The target is a bacterial sulfurtransferase of the TusA family, a group of small sulfur-carrying proteins.

Target sequence: MSSPGETTLDTRGLLCPQPIIDLASALGQLAVGEEILILSDDMAFELDLRAWCAGTGHELLDLTSEGPVYRARVRKQARG

The site spans a loop from G13 to P17, a helix carrying Q18, I20, I21 and A24, and a second helix carrying D48, A51, W52, G55 and T56. Much of this surface is nonpolar, with D22, H58 and R79 offering polar partners around it. The binder is an antibody Fv.

Starting design: VH: EVQLVESGGGVVQPGGSLRLSCVASGFTVSKSILNWVRQAPGKGLEWVAFVWFEVDEEYYAESVRGRFTISRDDSKNTVFLQMDSLRPEDTAIYYCAKQLILRGGRDASIYIAHWGQGTLVTVSS VL: QSALTQPASVSGSPGQSITISCTGTSSDVGRLRDVSWYRQHPGEAPKAIIFDASKRPSGISNRFSGSKFGNTASLTISGLQAEDEADYYCAADVILIRWLFGGGTKVTVL

In silico complex, binder last:
């Protein structure tokens, strides 16, 4: 059983839509309310992630960038 | 060889219900991404629903939200579309279609690669 | 309101090339990165003929080619033949949430 509170998914080096595909797959393994930290350096990632979270209902808790790297925390929500 | 066979279409009155079936062969529905796409007589293609069973994601077009529900029977490798509160504008041929994700080295491609032959739903008095 | 826009019809003579356009807004078309095209003969199911804007599935003739520029994808049919007479739909995946389909283009071979 993985530790609650942190699953990290590193998608740096991948181009959209692969970071979003990987995020969906990783969230599929989590229980509702669990969180994942995702890293990406793809230019389209912020826009894609915001649209994906808005469409799916998963909660985008935080999205920051440091240089070319995005760091985002997403909480799995029950589907609507 | 991938195949999808839809069934369960028919004629119903407004407000009625139907359950469509999509029997798959050559792949496992629980490991796949499937779409329902419909086509009213003489009209174009309209996306209805998306399901990605492995990750428990499903989405519905706004026109059918709250009335249509996807389910499955893994022992029969079958996906269902339960259609309730049917309206005349739901009249269409309904296709079950398999979406592929083709992963490349750093990217991926997504398209609807395999389509069934469809089943006709007619909603009229 | 974010439909993909296609011309209602396109015609050509046997042996000619024709091009079908598919235009959308950048916010709704999944960046047009992954546009796919579907051919539908009368009474039949659609069949994928192009994906990722320009790639052909196995078994699709090289007479079909695709491209994109800006918010417009294009399908070109070269060496037009009678069997190319069909309806053609472009489609875009909206980041694994939904699909958008164009209104379809009827191709007539004169």

Residues are numbered sequentially along each chain, and antibody residues are labelled heavy or light. Each round alters the parent sequence, the best design so far, and is compared with it. All structures and effects here come from computation, and none has been measured in an experiment.

## Round 1: heavy R106

Heavy R106→D is predicted to weaken binding, so the parent sequence stays. In CDR-H3, the arginine rests against target L15, shares a backbone hydrogen bond with it, and forms another to the backbone of target G13. Aspartate keeps both L15 interactions and adds contact with target L14, while heavy D56 meets target R79.

The G13 bond disappears, however. Arginine can donate a hydrogen bond to a backbone carbonyl and aspartate cannot, which may explain the loss.

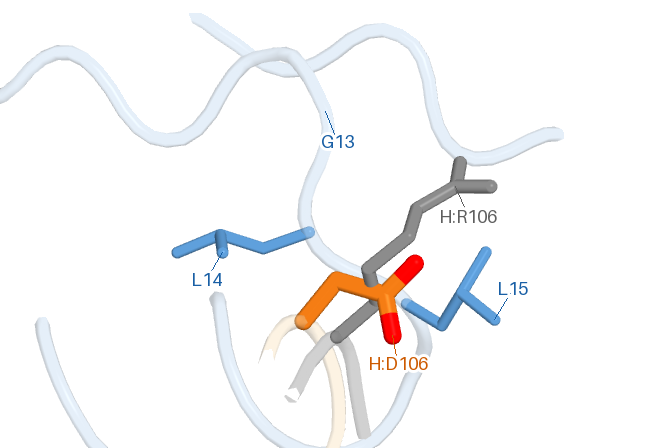
Heavy R106→D beside target G13, L14 and L15, with the old side chain gray, the new one orange and the target residues blue. The close-ups each come from a single predicted structure, whose polar contacts are dashed; the text follows the consensus of the predictions, so the two can differ.

## Round 2: heavy I101

With heavy I101→L, the antibody is less likely to bind, by the model, and the change is dropped. Both side chains lie against target I21 from CDR-H3, but nearby heavy A108 loses its contact with target P17. Isoleucine branches closer to the backbone than leucine, so it may help hold the loop in a shape that reaches both residues.

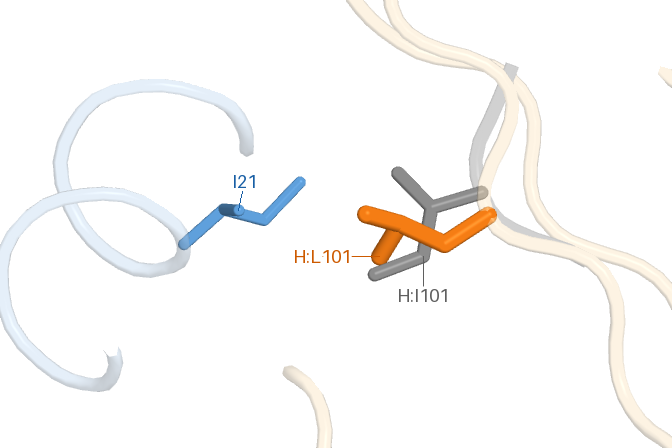
Heavy I101→L next to target I21.

## Round 3: heavy Y59

Heavy Y59→F is predicted to strengthen binding, and this variant becomes the parent sequence. The CDR-H2 tyrosine leans on target T56, whereas phenylalanine covers both G55 and T56. Heavy E57 also gains contact with target T56, and light I95 with target P17.

The only chemical difference is a hydroxyl group. Removing it plausibly lets the ring settle against the end of the helix without burying a polar group that lacks a partner.

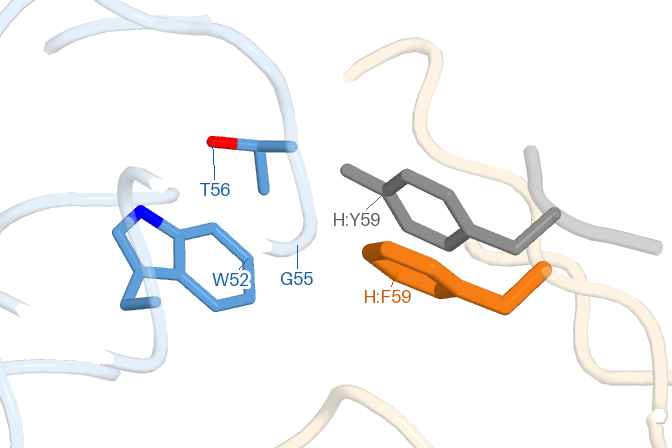
Heavy Y59→F near target W52, G55 and T56.

## Round 4: heavy R103

The model predicts weaker binding for heavy R103→G, which is set aside. This CDR-H3 arginine forms a salt bridge with target D22. Glycine makes no lasting contact, and heavy A108 comes away from target P17. The likely cost is the loss of a polar anchor, perhaps compounded by the flexibility glycine gives a loop.

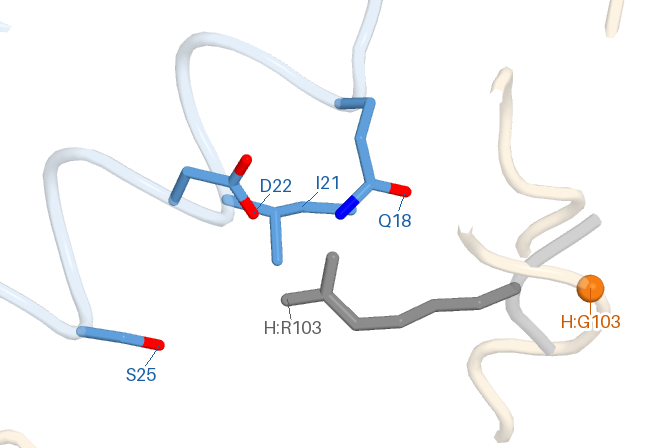
Heavy R103→G with target Q18, I21, D22 and S25.

## Round 5: heavy W52, light I95 and L96

Heavy W52→F + light I95→L + light L96→I is predicted to weaken binding greatly, and the parent sequence is kept. In CDR-H2, the tryptophan covers target I21 and A24, while the smaller phenylalanine only grazes target S25. In CDR-L3, light I95 touches target P17, I20 and D48, but leucine retains only D48. Light I96 still meets target I21.

Heavy V55 gains target S25, while heavy A108 and I110 both lose target P17. The nonpolar centre seems to loosen in several places, though no single change can be blamed.

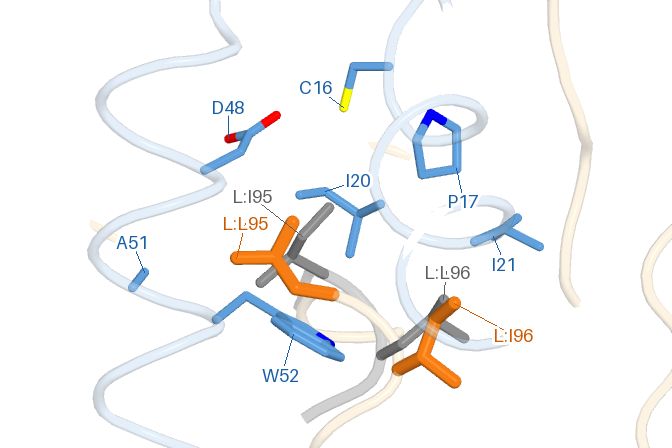
Light I95→L + light L96→I among target P17, I20, I21, D48 and W52.

## Round 6: heavy F59, R103 and I110

By the model, heavy F59→D + heavy R103→I + heavy I110→M is far less likely to bind, so it is discarded. Aspartate barely reaches target G55 and R79, where the ring had covered G55 and T56. Isoleucine gives up the salt bridge to target D22 and only brushes Q18. Methionine, in CDR-H3, keeps target P17 and adds I21.

Elsewhere, heavy V55 and E58 gain contacts, but heavy E57 loses target T56, and heavy A108 and light I95 lose target P17. Placing charge at a nonpolar contact while removing it from a salt bridge probably hurts, although the effects cannot be separated.

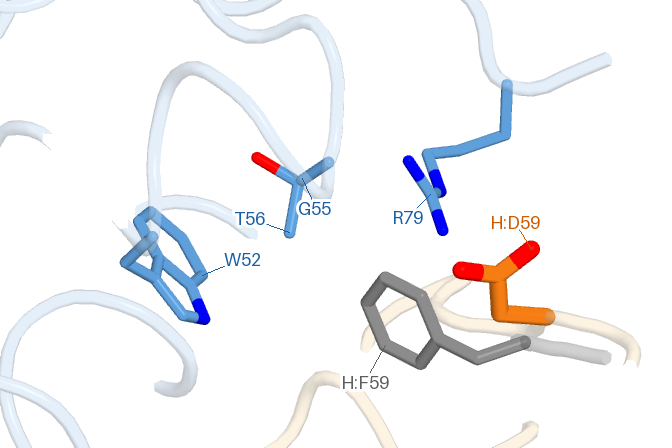
Heavy F59→D near target W52, G55, T56 and R79.

## Round 7: heavy E57

Heavy E57→D is predicted to weaken binding and is not retained. The CDR-H2 glutamate lies against target T56 and hydrogen-bonds to H58. Aspartate only skims target H58 and R79, and light I95 loses target P17. Since the charge is unchanged, reach is the likely issue: one methylene fewer leaves the carboxylate short of its partner.

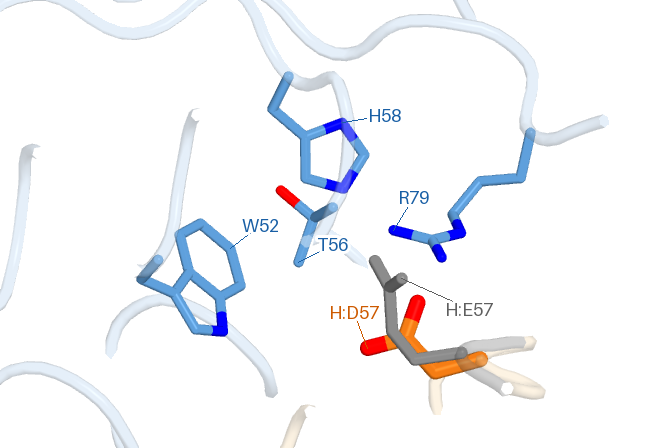
Heavy E57→D with target W52, T56, H58 and R79.

## Round 8: light R33, I95 and L96

Much weaker binding is predicted for light R33→K + light I95→F + light L96→I, leaving the parent sequence in place. In CDR-L1, lysine touches target C16 as arginine did. Phenylalanine keeps target D48 but trades P17 and I20 for L47 and A51. Light I96 spreads across target P17, I20 and I21, while heavy A108 loses P17.

The ring may be too bulky for the spot that light I95 fills. Light L96→I also appears in round 5, however, and neither round isolates it.

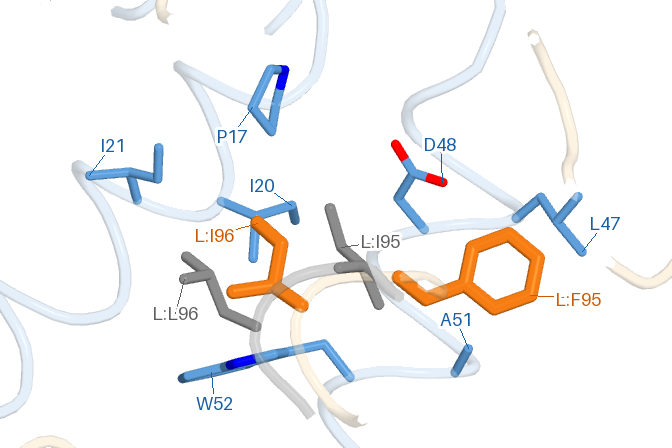
Light I95→F + light L96→I among target P17, I20, I21, L47, D48 and A51.

## Round 9: light R33

Light R33→E leaves predicted binding about the same, and the parent sequence keeps its arginine. That residue rests on target C16, whereas glutamate has no persistent contact. Tolerance of a full charge reversal suggests that this side chain contributes little here, even though it touches the target.

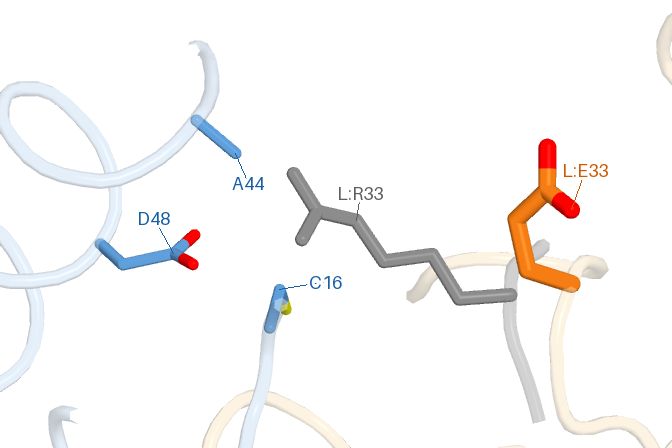
Light R33→E near target C16, A44 and D48.

## Round 10: heavy D107

Heavy D107→N is about as likely to bind as the parent sequence, by the model, and is not adopted. The CDR-H3 aspartate only glances off target L15 and Q18. Asparagine settles against L15 and gains a hydrogen bond to Q18 involving the backbone. These additions bring no clear benefit, perhaps because an exposed hydrogen bond largely replaces one made with water.

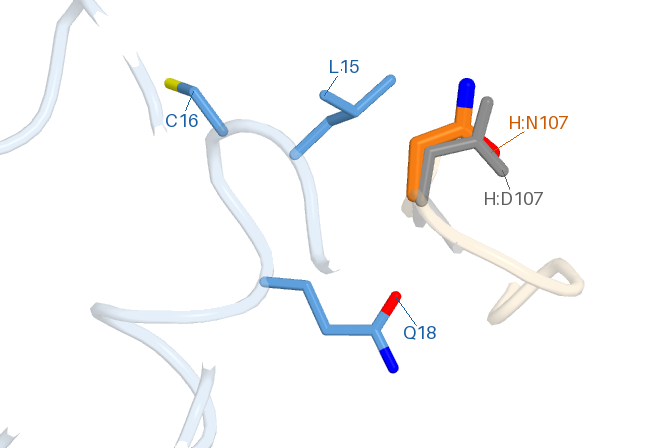
Heavy D107→N beside target L15, C16 and Q18.

## Round 11: light L96

Light L96→A is predicted to weaken binding sharply, so leucine stays. It sits against target I21, which alanine hardly reaches. Heavy I110 picks up contact with I21, and light I95 gains target A51 but loses P17.

This rearrangement apparently cannot fill the space left behind. Because the change is made alone, it is good evidence that the model favors nonpolar bulk at light 96.

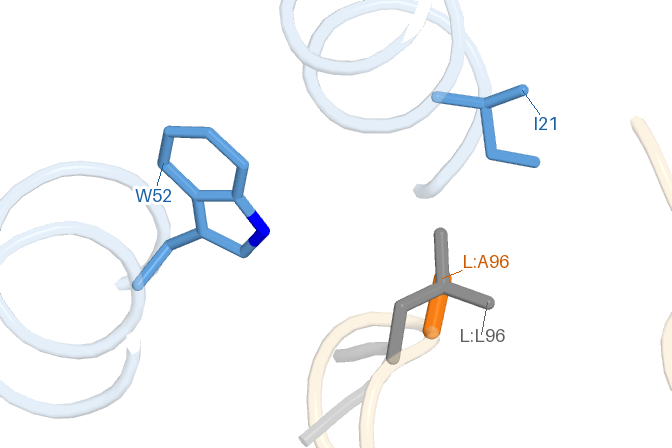
Light L96→A near target I21 and W52.

## Round 12: heavy F59 and I110, light I95

The combination heavy F59→L + heavy I110→S + light I95→L is less likely to bind, by the model, and goes no further. Heavy L59 holds target T56 but not G55. The small, polar serine abandons target P17, and light L95 again keeps only target D48.

Heavy E57 also loses target T56, and heavy A108 loses target P17. Uncovering that proline from several sides is a plausible cause, but each change's share is unknown.

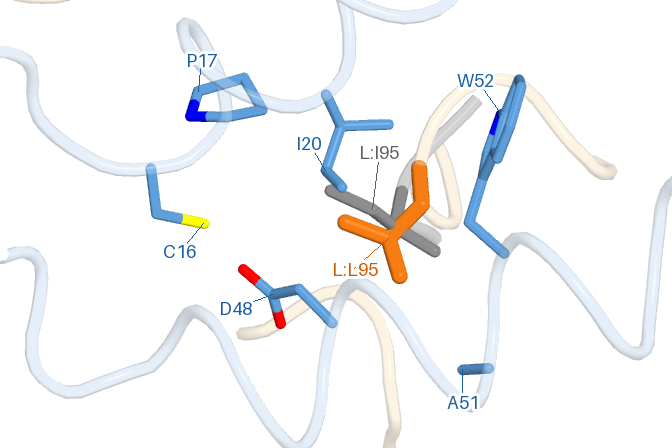
Light I95→L among target P17, I20, D48, A51 and W52.

## Round 13: heavy Q99, light D34 and R98

Heavy Q99→N + light D34→F + light R98→A is predicted to weaken binding, and the parent sequence carries on. None of the original residues, in CDR-H3, CDR-L1 and CDR-L3 respectively, touches the target steadily. Of the replacements, only phenylalanine does, meeting target C16 and P17, while heavy I101 loses target I21.

The contacts explain this result only in part. The ring may displace CDR-H3, or the replaced residues may support the loops from behind.

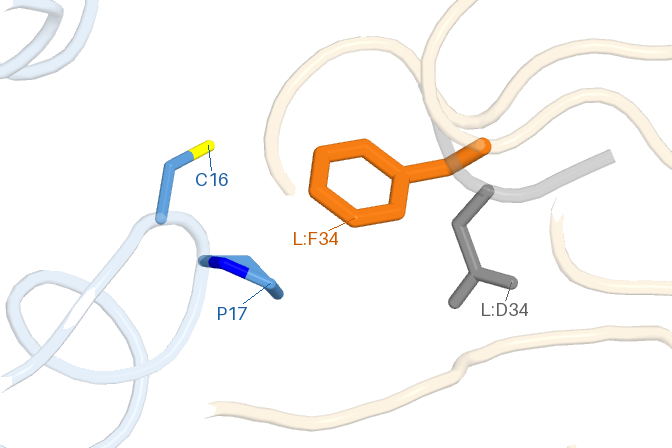
Light D34→F beside target C16 and P17.

## Round 14: heavy F59 and R103, light V29

Stronger binding is predicted for heavy F59→I + heavy R103→Q + light V29→I, which becomes the new parent sequence. Heavy I59 touches target G55 and T56 only lightly. Glutamine exchanges the salt bridge with target D22 for a hydrogen bond to Q18. Light 29, in CDR-L1, has no steady target contact before or after.

The salt bridge is thus dispensable in this combination. Unlike the glycine and isoleucine tried earlier, glutamine may preserve a polar anchor. Still, the contacts do not clearly explain the gain, and no single change can take the credit.

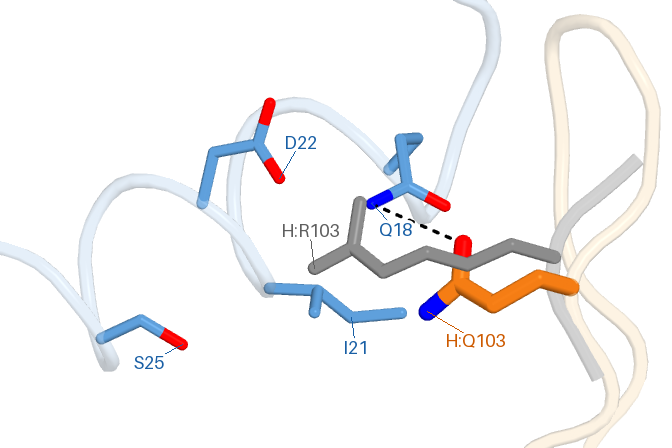
Heavy R103→Q with target Q18, I21, D22 and S25.

## Round 15: heavy I59

Heavy I59→Y makes the antibody far less likely to bind, by the model, so isoleucine remains. Tyrosine presses on target T56 more than isoleucine does, yet heavy E57 loses T56 and light I95 loses target P17.

These are the same contacts that appear when the hydroxyl is removed in round 3. Together, the rounds suggest that tyrosine here disturbs the fit of other residues across the interface.

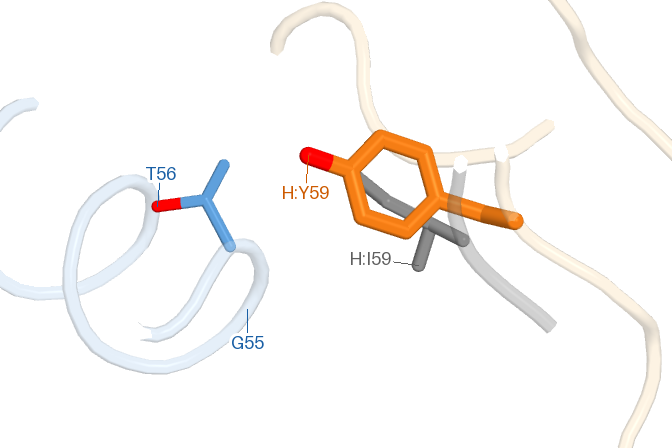
Heavy I59→Y next to target G55 and T56.

## The resulting design

The best design comes from round 14 and differs from the start by heavy Y59→I + heavy R103→Q + light V29→I. It is predicted to bind more strongly than the starting antibody, and its interface is modelled with confidence.

Final design: VH: EVQLVESGGGVVQPGGSLRLSCVASGFTVSKSILNWVRQAPGKGLEWVAFVWFEVDEEIYAESVRGRFTISRDDSKNTVFLQMDSLRPEDTAIYYCAKQLILQGGRDASIYIAHWGQGTLVTVSS VL: QSALTQPASVSGSPGQSITISCTGTSSDIGRLRDVSWYRQHPGEAPKAIIFDASKRPSGISNRFSGSKFGNTASLTISGLQAEDEADYYCAADVILIRWLFGGGTKVTVL

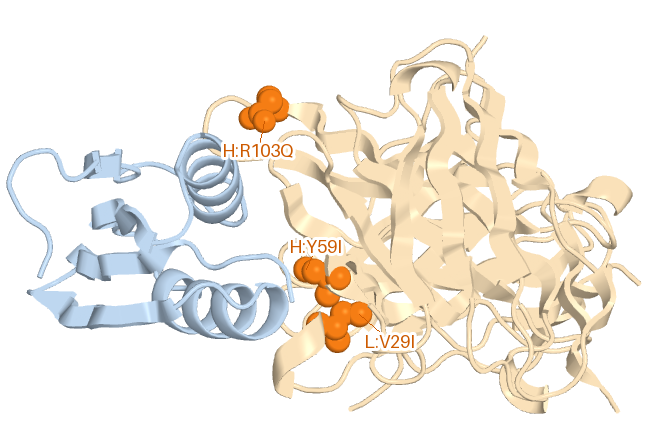
The final complex, with the target pale blue, the antibody pale orange and the side chains that differ from the start shown as orange spheres.

## What this target wants

The predictions favor close nonpolar cover over target P17, I20 and I21. Single changes support leucine at light 96 and isoleucine at heavy 101. Heavy W52, A108 and I110 and light I95 complete this cover, though the evidence for them comes from contacts and combined changes.

Around that centre, the model favors polar side chains with enough reach: glutamate at heavy 57 for target H58, arginine at heavy 106 along the target's G13 to L15 loop, and glutamine or arginine at heavy 103 for target Q18 or D22. Heavy D56 and E58 pair with target R79 in the final model, but their value is untested. At heavy 59, phenylalanine and isoleucine each fare better than tyrosine, while light 33 and heavy 107 tolerate the single changes tried.

The predictions argue against shrinking the central side chains, shortening the polar ones, or placing tyrosine at heavy 59. They also call for caution with swaps between leucine and isoleucine, and with any added contact that pulls a neighbour away from target P17 or I21.